# Design review: a minibinder for a Chitinophagaceae ribonuclease P protein

Target, the ribonuclease P protein component from Chitinophagaceae: MTAIKSPHSYGKKEKLKSRKQIGQLFSAGKTIVAFPLKAIYAWQQDAEETVQAGVTTSSRQFKKAVDRNRVKRILREAYRLNKPVLIESLQQKEKKLIIFFIFLGKELPVFEEVNDKMKYVLGKLVKEVVKISADETTATGT

Starting design, a 66-residue minibinder: SPFEGMTEEQKEERLFLIDLVYVEILDDLYLELEESSSPEEREEIRREIRESKENKAYFFDAVLNN

The two are predicted to dock like this:
């Protein structure tokens, strides 16, 4: 009787969702570019959160892990500060997405540079979200 | 297959994207491993690293063999 329990089932189920969700980026991802920032995103329906966001950088340009981590921290902070409007827009349209922000620069950035480009990228994305339901929102309410 | 019909340039761009995404995934897992002291948690993180490498290979194969 006790042999029917599988301690690994939860982890496998969670990772399978992750592979499927990440696969959408690779198969149907859309891009917004504002050098040195590039975003790739795809729509999701099975996601637990409104947005699953990741950051990455070119490993060829940053050999030291400390430098890559510094770039990633800058990207995450810029996203965190600017994400509320995107999340609100997605929730209003009942949409979810997965997104990765890619730093394409060859030198360590300063926060203000990345923050400006993040505002631009997310602003463009919000415009895309609003367009999805622009013609379908004829009723007021919920 | 979602990668069907891609040009060689599109395949190269997709392989580059897959690599960049998995660099982030793996970097985070290696950091978690270095910060973990629990043997059970460390073994779970090692399993996640192996599966992430397998998932990367899966997507590479899907692009290259289509």

The site combines a hydrophobic patch, formed by target F26 on a helix and I40, F100 and I102 on strands, with the basic residues K15, R19, K72 and R76. The binder's helix 1 lies across the patch and points acidic side chains at target K72 and R76, while helix 2 meets target K15, R19 and F26.

All structures and binding outcomes here are computed predictions, not measurements. Mutations are always in the binder, and each variant is compared with its parent sequence, the best design up to that point.

## Along helix 1

The L20A variant is predicted to be beneficial. Binder position 20 keeps its backbone hydrogen bond to target T56 but stops packing on S58 and I102. The pose shifts: binder F16 takes over those two residues and E13 forms a salt bridge with target K38, while binder F3 leaves target S27. The smaller side chain probably lets helix 1 settle more favorably against the strands. L20A enters the parent sequence.

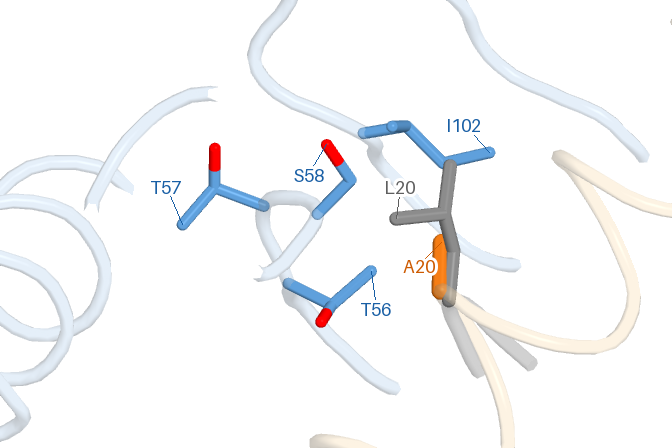
L20A beside target T56, T57, S58 and I102, with the old side chain gray, the new one orange and target residues blue. The close-ups each come from a single predicted structure, whose polar contacts are dashed; the text goes by what most predictions agree on, which may be fewer bonds.

Next is E13A, which hurts predicted binding. Alanine cannot replace the glutamate's salt bridge to target K38 and makes no steady contact of its own. The loss suggests that this charge pair contributes to the shifted pose, and E13 stays.

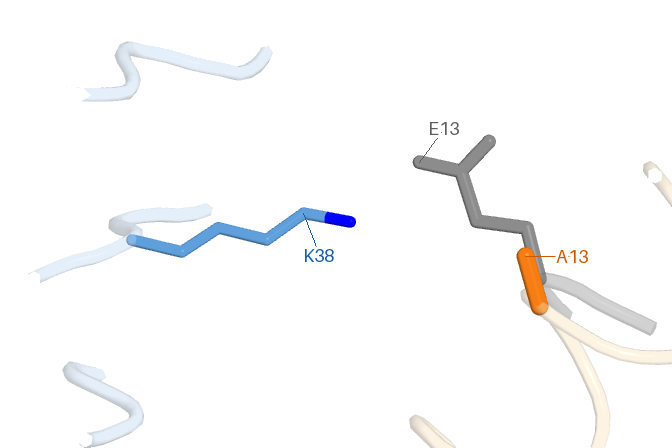
E13A beside target K38.

L31M, compared with the parent sequence, produces equivalent predicted binding. Neither hydrophobic side chain touches the target consistently from this part of helix 1, so the swap has little to act on. L31 is kept.

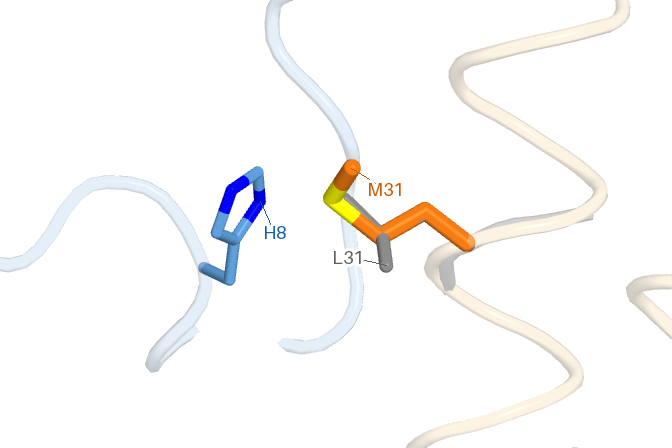
L31M near target H8.

The R14K variant seems, in the prediction, to bind about as strongly as the parent sequence. Lysine preserves the hydrogen bond to the backbone of target F26 but loses arginine's packing on that residue, which appears dispensable here. R14 remains.

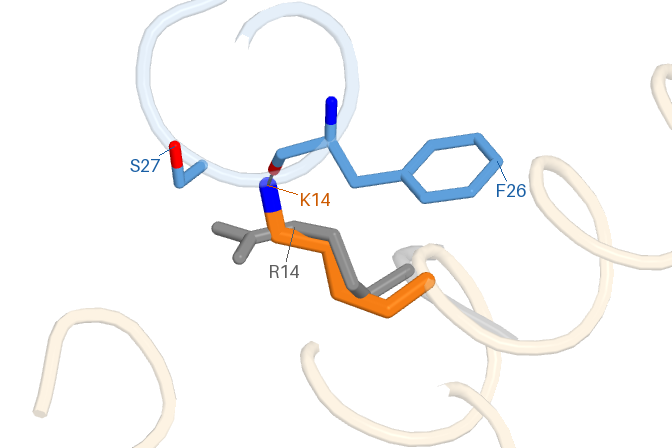
R14K beside target F26 and S27.

## Around target K15, R19 and F26

With P2T, I18W, E32K and N55E together, predicted affinity falls sharply, and the variant is dropped. No reliable pose emerges. In the parent sequence, binder P2 rests on target S27, I18 on F26, E32 pairs with K15, and N55 hydrogen-bonds to R19. A lysine facing target K15 could be repelled, and tryptophan could crowd F26, but no single mutation can be blamed.

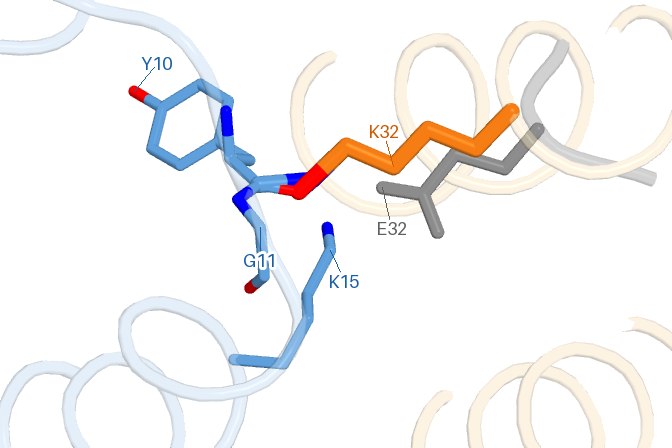
E32K near target Y10, G11 and K15.

The variant with L17V, D19N, N55Y and F59D is predicted to be detrimental. Binder V17 no longer reaches target I40, Y55 loses the hydrogen bond to R19, and position 19 remains a marginal contact. Binder D59 gains a salt bridge to target R19 but gives up packing on R19 and G23. Elsewhere, binder F3 and R14 stop packing on target F26, and binder D27 loses target R68. The new charge pair apparently cannot offset these losses, and none of the mutations is kept.

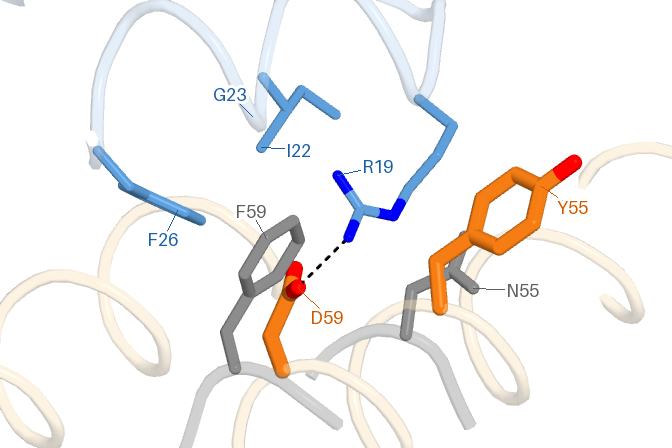
F59D and N55Y beside target R19, I22, G23 and F26.

Now consider L17N, which helps predicted binding. Asparagine packs on target F26 and I40 as leucine does, and adds a hydrogen bond to K38. Position 17 sits where the hydrophobic patch meets a charged residue, and a compact amide plausibly suits both. N17 joins the parent sequence.

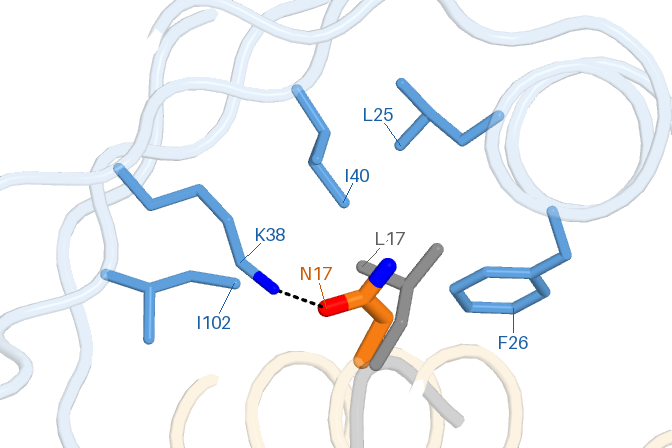
L17N among target L25, F26, K38, I40 and I102.

## The middle of helix 1 and the basic edge

Y22Q, E24Y, E32A and E44K together produce much looser predicted binding. Binder Q22 loses tyrosine's packing on target I22 and F26. Binder Y24 packs more widely and hydrogen-bonds to the backbone of target L16, but forfeits the salt bridges to K72 and R76. Positions 32 and 44 have no steady contact before or after. The pose shifts, bringing binder D19 against target S58 and S59 while R14 and I18 lose interactions with target F26. Lost charge pairing and a weaker hold on F26 are both plausible causes, and the variant is discarded.

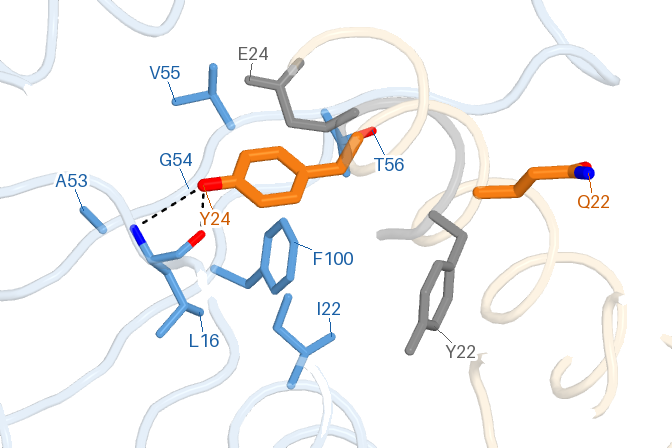
E24Y and Y22Q near target L16, I22, V55, T56 and F100.

The variant combining E12V, E13R, E24D and D27F is expected to bind far less strongly than the parent sequence, which stands. The prediction settles on no dependable pose. Binder E12 has no steady partner to lose, and D24 is still acidic. However, E13R puts a positive charge opposite target K38, and D27F removes the partner of target R68 and K72. Those two are the likelier culprits, though neither is tested alone.

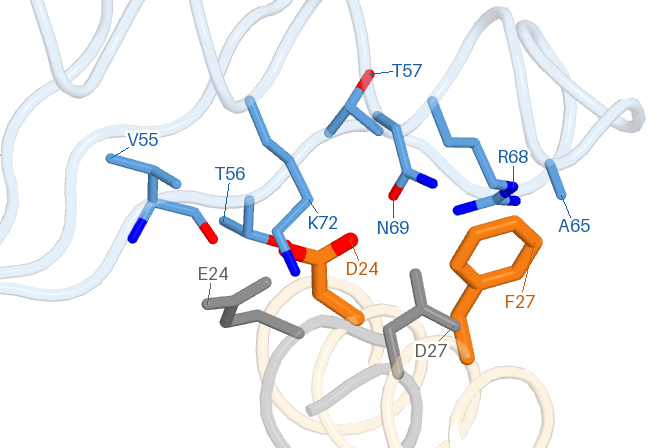
E24D and D27F near target V55, T56, R68 and K72.

For D19H with Y58Q, predicted affinity is diminished. Binder D19 hydrogen-bonds to target S59, and binder Y58 on helix 2 lies against target R19. Neither replacement holds a steady contact. Either loss could account for the decline, and both original residues stay.

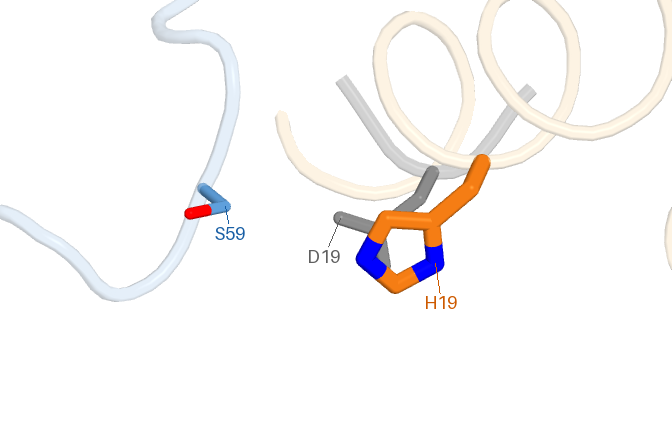
D19H beside target S59.

## The strands and the binder's outer positions

The variant with P2D, Q10E, N17L and N66Q is predicted to be strongly detrimental and is set aside. Binder positions 2, 10 and 66 have little or no contact. Leucine at 17 packs on target F26, I40 and I102 but cannot hydrogen-bond to K38, and binder I25 gains target I22. The direction agrees with the earlier preference for asparagine, although the contacts do not explain so large a drop.

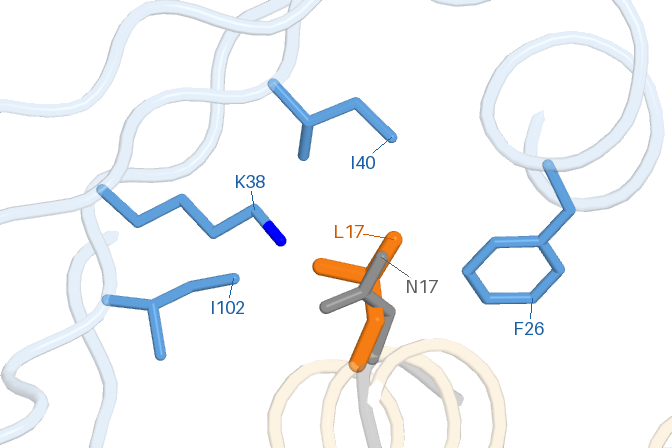
N17L among target F26, K38, I40 and I102.

Take I18V, A20Q, E48Y and F59G together: they hurt predicted binding. Binder V18 still meets target F26, and Y48 only grazes the target. Binder Q20 reaches target S58 and I102, but the pose shifts and F16 loses those same residues, reversing the exchange seen with L20A. Glycine at binder position 59 abandons the packing on target R19, G23 and F26, and may also loosen helix 2. New hydrogen bonds from binder R14 to the target backbone apparently fail to compensate, so the parent sequence is unchanged.

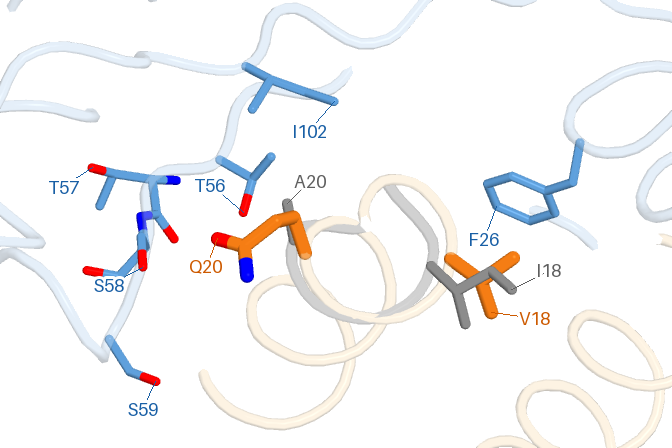
A20Q and I18V near target F26, T56, S58 and I102.

## Facing target R68, K72 and R76

D28N produces predicted binding equivalent to that of the parent sequence. Binder D28 has no steady partner in this pose, and asparagine only brushes target R76, so removing the charge breaks no salt bridge. Binder F59 loses target I22 without evident cost. The mutation is not adopted here.

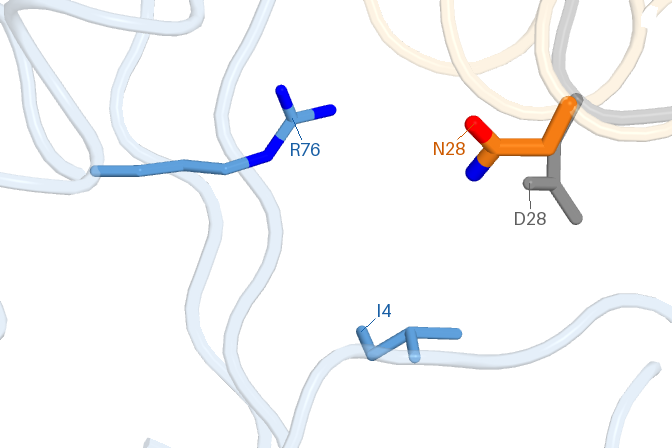
D28N near target I4 and R76.

The variant with V23L, E24D, E40K and E51Q is expected to bind more strongly than the parent sequence. Binder L23 extends valine's packing on target R68 to the loop residues S58 and S59. The shorter D24 keeps target T56, F100 and the salt bridge to K72, while giving up V55 and R76. Binder Y22 and F59 lose target I22, and positions 40 and 51 on helix 2 make no steady contact. Leucine's longer reach is a plausible source of the gain, but it is not isolated. All four mutations are carried forward.

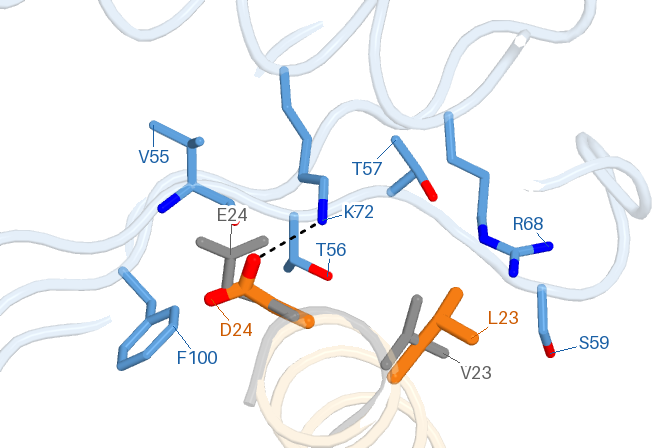
E24D and V23L near target T56, S59, R68, K72 and F100.

## Helix 2 and the flanks of the patch

With N17K and F59L, predicted affinity is greatly diminished, and no convincing pose is found. Lysine replaces the binder's hydrogen-bond partner for target K38 with a like charge, while leucine removes the aromatic ring that lies on target G23 and F26. Either could destabilize the interface, and neither is kept.

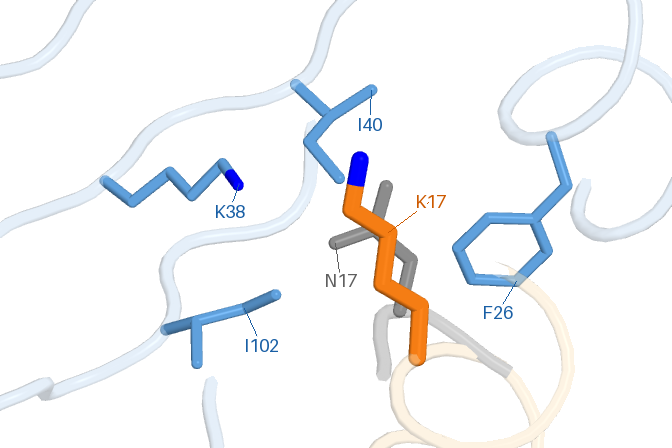
N17K near target F26, K38, I40 and I102.

The E43A variant is predicted to be inconsequential. This helix 2 position lies away from the target with either side chain, and renewed contact between binder F59 and target I22 brings no clear benefit. E43 stays.

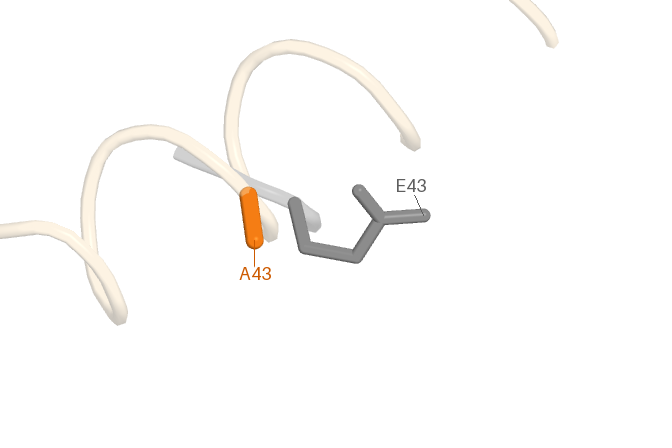
E43A, with no target residue close enough to draw.

Turning to P39S, it leaves predicted binding essentially unchanged. Neither proline nor serine engages the target from this early position in helix 2, and any added backbone flexibility has no apparent effect. P39 is retained.

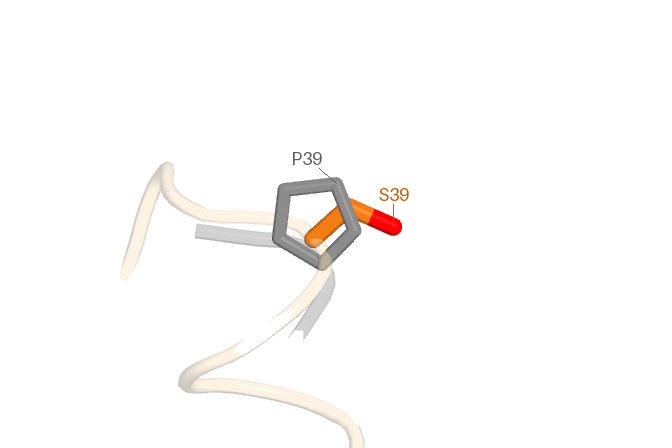
P39S, with no target residue near enough to show.

D28N with N55D produces tighter predicted binding than the parent sequence. Binder D55 converts a hydrogen bond with target R19 into a salt bridge. Binder N28 gives up the salt bridge that D28 makes with target K72 in this parent sequence, and binder Y22 regains target I22. Since D28N alone was neutral, N55D is the likelier contributor, though that comparison used an earlier parent sequence. Both mutations are kept.

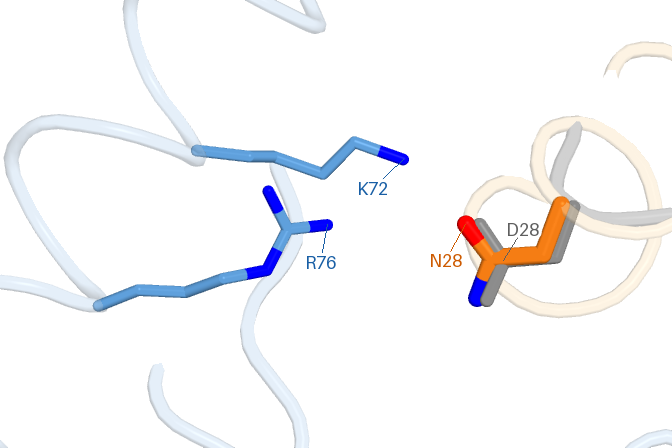
D28N near target K72 and R76.

## The whole interface

This last variant is the best overall, with a confidently modelled interface and predicted binding far better than the starting design's. It carries L17N, L20A, V23L, E24D, D28N, E40K, E51Q and N55D.

Final design: SPFEGMTEEQKEERLFNIDAVYLDILDNLYLELEESSSPKEREEIRREIRQSKEDKAYFFDAVLNN

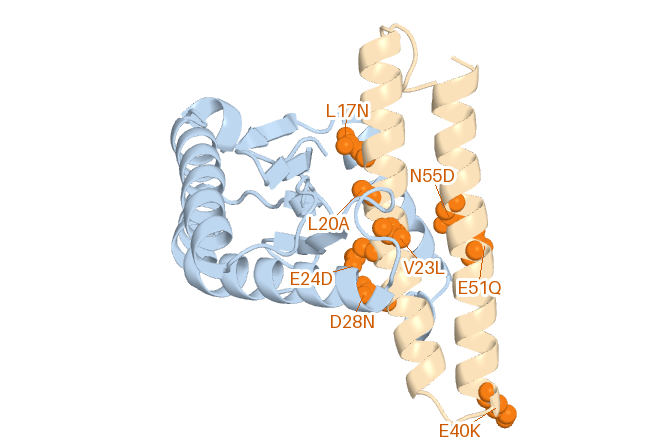
The final complex, with the target pale blue, the binder pale orange and the side chains that differ from the start as orange spheres.

The predictions favor a hydrophobic center with polar and acidic partners around it. Binder F3, I18, V21, Y22 and F59 surround target F26, whose backbone accepts a hydrogen bond from arginine or lysine at binder position 14. The clearest single-mutation evidence lies along the strands. Binder position 20 favors a small side chain, apparently leaving room for F16 on target I102. Target K38 is best served by an acid at binder position 13 and asparagine, rather than leucine, at 17.

Other preferences rest on combined mutations and are less certain. They include acids at binder positions 24 and 27 for target K72 and R68, aspartate at 55 for target R19, and aspartate at 19 with leucine at 23 for the target's S59 loop. Binder E32 and E48 also meet the target around H8 and K15 in the final model, although those contacts vary between designs. Binder positions 31, 39 and 43 tolerate the substitutions tried.

The predictions argue against positive charges facing target K38 or K15, aromatic replacements for the binder's acids at 24 and 27, bulk at 20, and removal of the ring at 59, which occurs only in poorer variants. They also caution against judging a side chain by its own contacts, since alanine at binder position 20 touches less of the target than leucine and still gives better predicted binding.